The target is the branched-chain amino acid aminotransferase from Nonlabens.

Target sequence: MKHLFALIFITLTIVGCRDAQENDETPAVNEDQLEEVAFTNYGDDVTADSYIKSGDLTYLFSQLKPNDTVNVKVRTVINEVCAKKGCWIEVPVGDDQSARVTFKDYGFFLPKNSQGKEVVLSGKAFKSVTSVEDARHYAMDGGKSQEEINDITEDQITLSIVADGALVETYEGADVFVPAPAEESE

Starting minibinder sequence: NDYYSEPQMYRILLIAYPEFRGNEAAMREFFRLILEMLEYDLDDPRFEEAARRKERFRREHFGGQ

The two are predicted to dock like this:
């Protein structure tokens, strides 16, 4: 009786230790699959490889001269998205900054409800400078109060990316413009 | 404001399509087509029509990759 239980448990335990350890020890320490995200492609084809992360954008922009551009592929999270068309998003740049992302020639948009989703962006990074004068004009046109307009006292630098393609974490109910099928082969 | 200003959009267009340099007439028309498309709401049938015209123009003048 006792030897039967011991042999069975010992054998199962040995093999199980190698195989059945998918319990709590699988705390995803080795699960590349847990980090793997299904992506939907918008715009030009993008692959989910060879990307930098949001923290790396801080250094990239810090080295970028006002009139220069640099190619970038970055994997990050969508912090904010245009509620009307999905025609821009904002993504973090390190802890304290954001980049405004637009899509080349507005040939594609991202889902309007994609806030919080992972994104891989491929495109060009640059700095946009808005003079105090122009920034005040935009605020006035946007209906800001005179006090808000008067508070604009310095040139505004916008960290910017124009993306030619994007991968967005696949999710149900993505609210995005679906282009006509005739675009084909482009 | 949902878009960059017109000067900024023009610069962004040149960044995205460097081949526009030296073809200012085509670039201005392409920019006009983009602005026309952006005037329509996404659920307006004219939005999709305008988007198709813009993309056809791009392919005819700057496509070929």
């Amino acid at each position: 009786m006792k030897h039967l239980f011991a042999l069975i448990f010992i054998t199962l335990t040995i093999v199980g230790c190698r195989d059945a350890q998918e319990n709590d020890e699988t705390p995803a320490v080795n699960e590349d699959q847990l980090e793997e995200v299904a992506f939907t492609n918008y715009g030009d084809d993008v692959t989910a490889d060879s990307y930098i992360k949001s923290g790396d954008l801080t250094y990239l922009f810090s080295q970028l001269k006002p009139n220069d551009t640099v190619n970038v592929k970055v994997r990050t999270v969508i912090n904010e998205v245009c509620a009307k068309k999905g025609c821009w998003i904002e993504v973090p740049v390190g802890d304290d900054q954001s980049a405004r992302v637009t899509f080349k020639d507005y040939g594609f948009f991202l889902p309007k409800n994609s806030q919080g989703k992972e994104v891989v962006l491929s495109g060009k990074a640059f700095k946009s400078v808005t003079s105090v004068e122009d920034a005040r004009h935009y605020a006035m046109d946007g209906g800001k109060s005179q006090e808000e307009i008067n508070d604009i006292t310095e040139d505004q630098i916008t960290l910017s990316i124009v993306a030619d393609g994007a991968l967005v974490e696949t999710y149900e109910g993505a609210d995005v413009f679906v282009p006509a099928p005739a675009e084909e082969s482009e | 404001n949902d878009y960059y200003s017109e000067p900024q959009m023009y610069r962004i267009l040149l960044i995205a399509y460097p081949e526009f340099r030296g073809n200012e007439a085509a670039m201005r028309e392409f920019f006009r087509l983009i602005l026309e498309m952006l005037e329509y709401d996404l659920d307006d049938p004219r939005f999709e029509e305008a988007a198709r015209r813009k993309e056809r123009f791009r392919r005819e003048h700057f496509g070929g990759q």

All structures here were predicted, and the changes in binding were computed from them rather than measured.

## Step 1: position 54

Substituting K to M at position 54, in the binder's third helix, was predicted to weaken binding greatly. K54 had formed a salt bridge with target D105 and a hydrogen bond to its backbone. Methionine lacks the charged amino group behind both, which may explain why the variant could not be placed reliably on the target. K54 stayed.

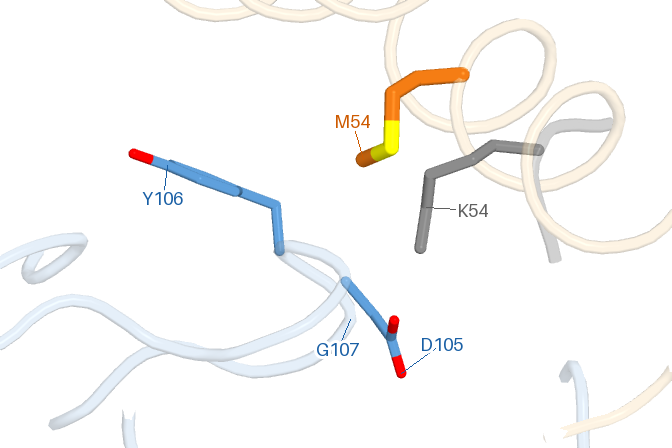
K to M at position 54, with the old side chain in gray, the new one in orange and target D105, Y106 and G107 in blue. The close-ups each come from a single predicted structure, whose polar contacts are dashed; the description keeps to bonds found in a majority of the models.

## Step 2: position 47

F to Y at position 47, also in the third helix, gave a far poorer predicted binder. F47 had nestled against target K85, F109 and F177, whereas the variant had no dependable binding position. The added hydroxyl probably fitted badly in this largely nonpolar patch, and F47 was retained.

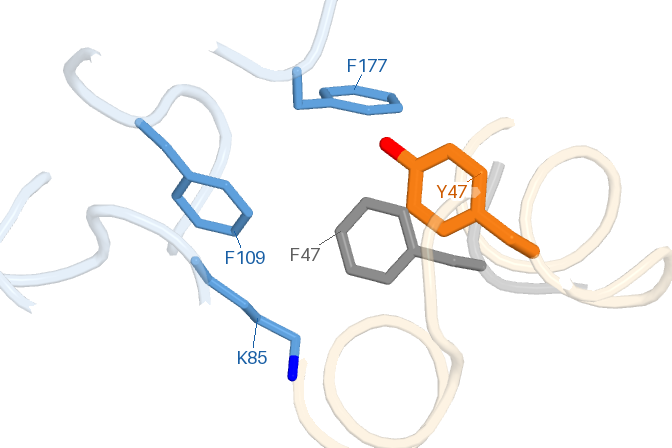
F to Y at position 47, overlaid on the earlier design's pose, with target K85, F109 and F177.

## Step 3: position 4

Predicted affinity was about the same after Y to R at position 4, in the binder's opening loop. Tyrosine had rested against target R100 and T102. Arginine kept contact with R100 and hydrogen-bonded to target S160, but brought two positive charges together. The binder also shifted, and its R11 lost hydrogen bonds to the target backbone. Gains and losses may have cancelled, and the working design kept Y4.

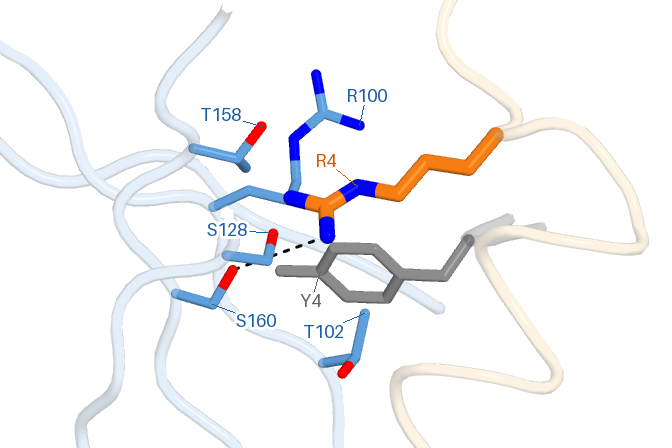
Y to R at position 4, with target R100, T102 and S160.

## Step 4: position 59

R to H at position 59, in the third helix, left predicted binding essentially unchanged. Arginine had only grazed target E183, and histidine made no lasting contact, so there was probably little to lose. A new salt bridge between binder R58 and target D105 brought no evident net benefit. The substitution was not adopted.

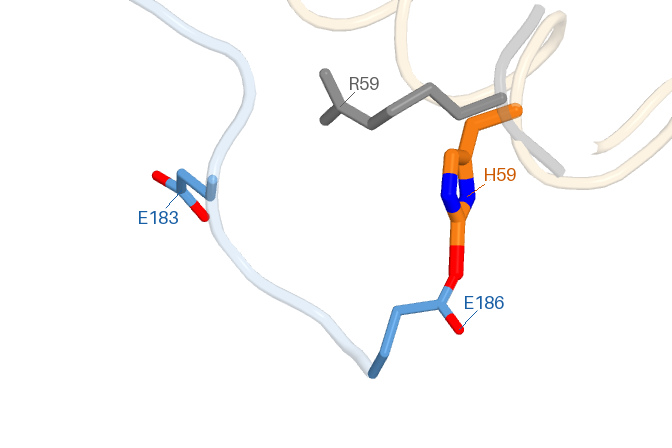
R to H at position 59, with target E183 and E186.

## Step 5: position 38

In the second helix, L to M at position 38 was predicted to strengthen binding. Methionine preserved leucine's backbone hydrogen bond to target K85 and its contact with Y106, and added packing against target K85 and C87. Its longer, flexible side chain may have reached this loop more easily, outweighing contacts lost by binder R11 and I15. This variant became the working design.

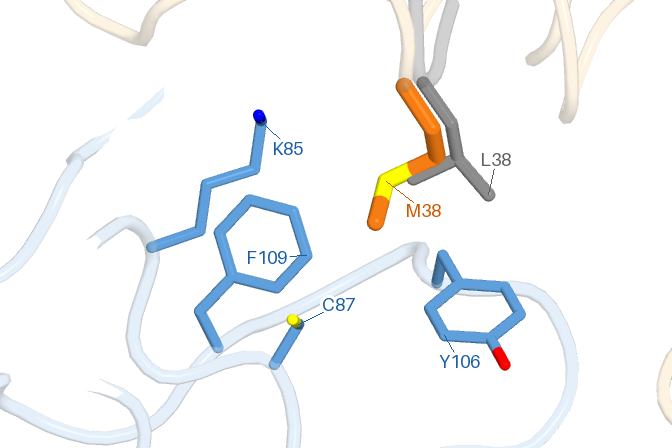
L to M at position 38, with target K85, C87 and Y106.

## Step 6: position 4

Predicted affinity decreased with Y to P at position 4. In the working design, this loop tyrosine lay against target R100 and T102 and hydrogen-bonded to S160, while proline only brushed target Y106. Since arginine had been tolerated, the position seemed to need a side chain long and polar enough to engage the target's strands. Y4 stayed.

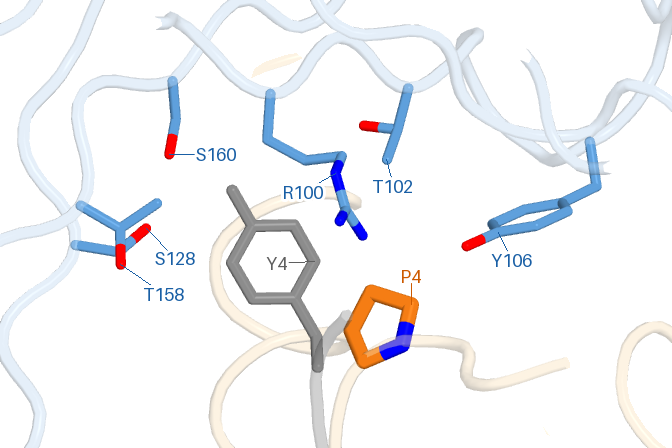
Y to P at position 4, with target R100, T102, Y106 and S160.

## Step 7: position 8

Q to E at position 8, in the first helix, produced a better predicted binder. Glutamine's hydrogen bond to target T130 gave way to a faint contact with target T158. Elsewhere, binder P7, I15 and A16 gained packing against target Y138, S128 and F126, respectively, while binder Y4 and S5 lost contacts. The glutamate's own contacts did not explain the improvement, though its charge may have suited a site rich in lysine. E8 joined M38 in the working design.

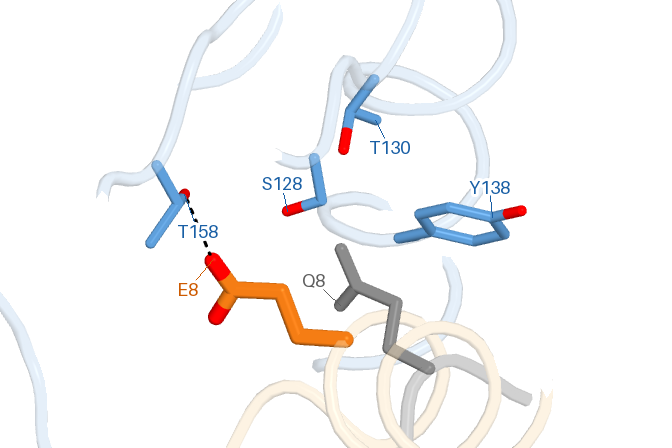
Q to E at position 8, with target S128, T130, Y138 and T158.

## Step 8: position 15

With I to M at position 15, in the first helix, predicted affinity decreased sharply. Both side chains met target N67 and F126, but methionine exchanged S128 for T69. Binder A16 lost contact with target F126, and binder Y17 lost a hydrogen bond to the backbone of target D105. Isoleucine's particular shape may have seated the helix better, and it was kept.

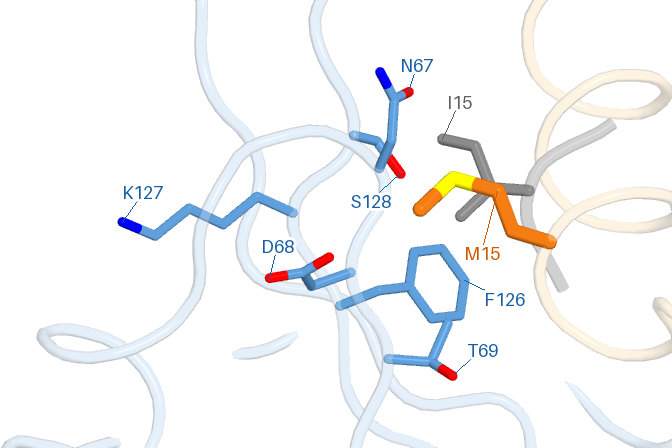
I to M at position 15, with target N67, T69, F126 and S128.

## Step 9: position 11

R to W at position 11, also in the first helix, was predicted to weaken binding substantially. Arginine had lain along target S128 and hydrogen-bonded to T130, whereas tryptophan contacted only target N67. A rigid, bulky ring was probably a poor replacement for a flexible hydrogen-bond donor on this polar surface. The working design retained R11.

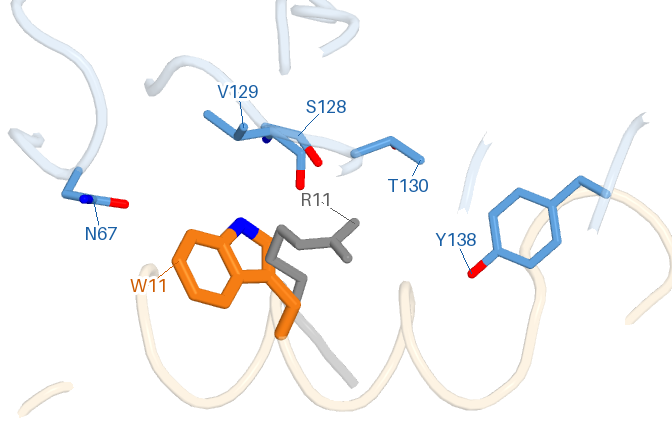
R to W at position 11, with target N67, S128 and T130.

## Step 10: position 38

Predicted affinity increased with M to L at position 38, which restored the original second-helix residue. Methionine's packing against target K85 and C87 and its backbone hydrogen bond to K85 were replaced by contact with target Y106. The binder moved, bringing its Y3 against target C87 and Y106 and its Y4 against target R100.

Methionine had been favored alongside Q8, and leucine was now favored alongside E8. The preference may have depended on how the whole binder sat, or reflected variation between predictions. L38 and E8 were carried forward.

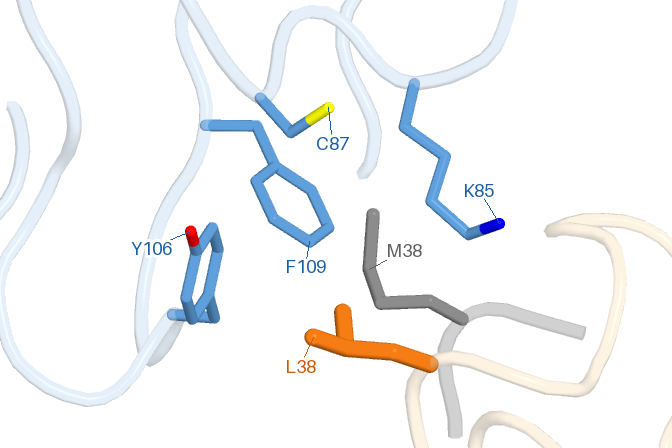
M to L at position 38, with target K85, C87 and Y106.

## Step 11: position 51

A to R at position 51, in the third helix, made a much poorer predicted binder. Alanine had no persistent target contact, and arginine reached target F177. However, the binder was displaced, and despite some new contacts, its Y3, Y4 and E8 lost interactions with target Y106, T158 and S128, respectively. A large charged residue beside the aromatic patch may have forced a less favorable fit. A51 remained.

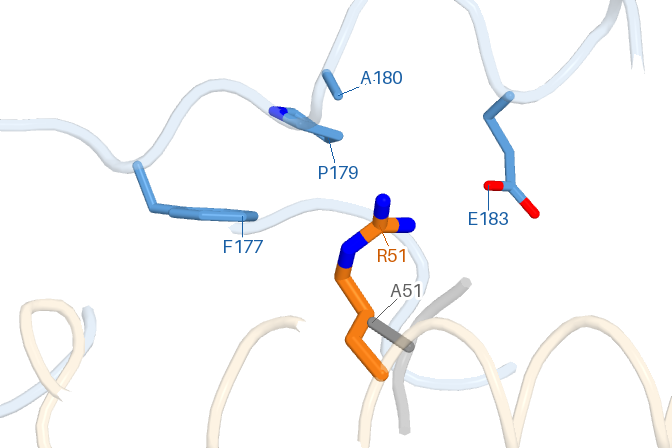
A to R at position 51, with target F177, P179 and A180.

## Step 12: position 12

A large decrease in predicted affinity followed I to A at position 12. From the first helix, isoleucine had pressed against target F126 and V162, which alanine could scarcely reach. Binder E8 also lost its hydrogen bond to target S128. The smaller side chain likely left a hydrophobic patch underfilled, so I12 was kept.

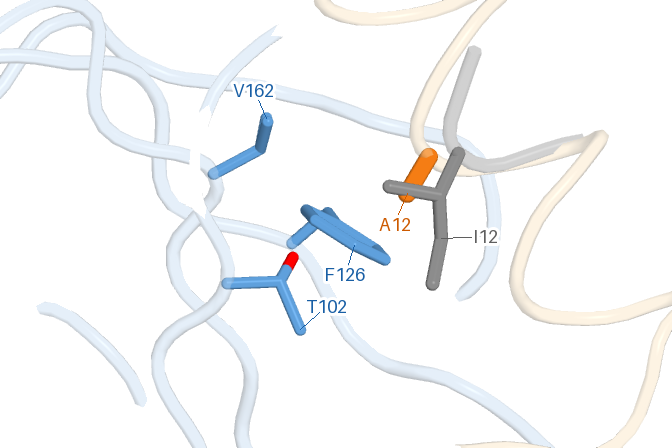
I to A at position 12, with target T102, F126 and V162.

## Step 13: position 11

R to L at position 11 was predicted to weaken binding severely. In the working design, this first-helix arginine hydrogen-bonded to the backbone of target K127. Leucine only skimmed target N67 and S128, and the binder shifted, losing contacts at its Y3 and Y4. As with tryptophan, the result suggested that hydrophobic bulk could not replace arginine's long reach and polar tip. R11 stayed.

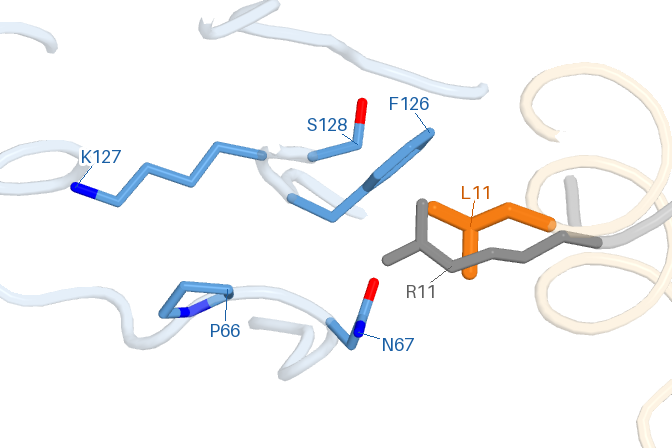
R to L at position 11, with target N67, K127 and S128.

## Step 14: position 15

The variant with I to V at position 15 was a far poorer predicted binder. Valine kept isoleucine's contacts with target T69, K124 and F126 and added V162, so local contacts did not account for the loss. Farther off, binder Y3 and Y4 lost packing, and binder E8 approached the similarly charged target D134. As with methionine, a change of shape may have unsettled the first helix's fit. I15 was retained.

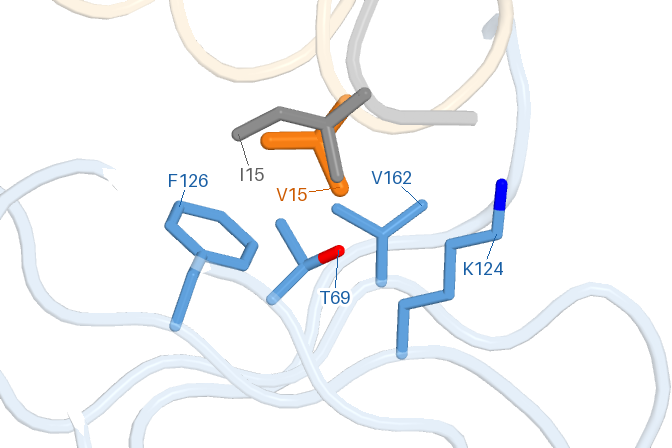
I to V at position 15, with target T69, K124, F126 and V162.

## Step 15: position 47

Predicted affinity decreased steeply with F to R at position 47, in the third helix. The ring that had met target K85, F109 and F177 was gone, and no reliable bound arrangement emerged. Arginine would bring positive charge near K85, and together with tyrosine it suggested that this patch tolerated polar groups poorly. F47 stayed.

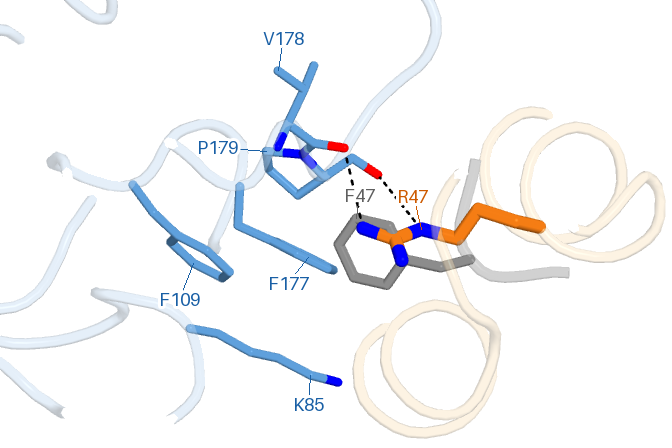
F to R at position 47, with target K85, F109 and F177.

## The resulting design and what the target favored

The best design overall came from step 10: NDYYSEPEMYRILLIAYPEFRGNEAAMREFFRLILEMLEYDLDDPRFEEAARRKERFRREHFGGQ

It was a far better predicted binder than the starting design, and its interface was modelled with confidence. Because position 38 had returned to leucine, its only net substitution was Q to E at position 8. In this complex, E8 lay against target S128 and hydrogen-bonded to it. Binder R52, R56 and R59 also formed salt bridges with target E184, E186 and E183, respectively, so part of the gain may have been indirect.

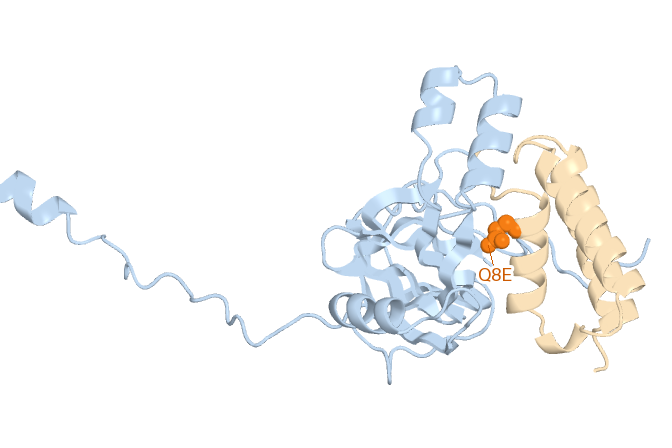
The whole final complex, with the target in pale blue, the binder in pale orange and the side chain from Q to E at position 8 as orange spheres.

The predictions favored a nonpolar aromatic ring at binder position 47, against target K85, F109 and F177, and lysine at 54 to pair with target D105. Along the first helix, they favored glutamate at 8, arginine at 11 for hydrogen bonding, and isoleucines at 12 and 15 against target F126. Binder position 4 accepted tyrosine or arginine, both long and able to hydrogen-bond, while 38 suited a hydrophobic residue, with leucine preferred alongside E8. Binder M9, L13, Y17, F30, I34 and M37 covered the target loop from K104 to Y106, but were never varied.

The changes to avoid, as predicted, were added polarity at 47, loss of charge at 54, hydrophobic replacements at 11, a small side chain at 12, proline at 4 and arginine at 51. At position 15, even the conservative choices of methionine and valine carried a large predicted cost.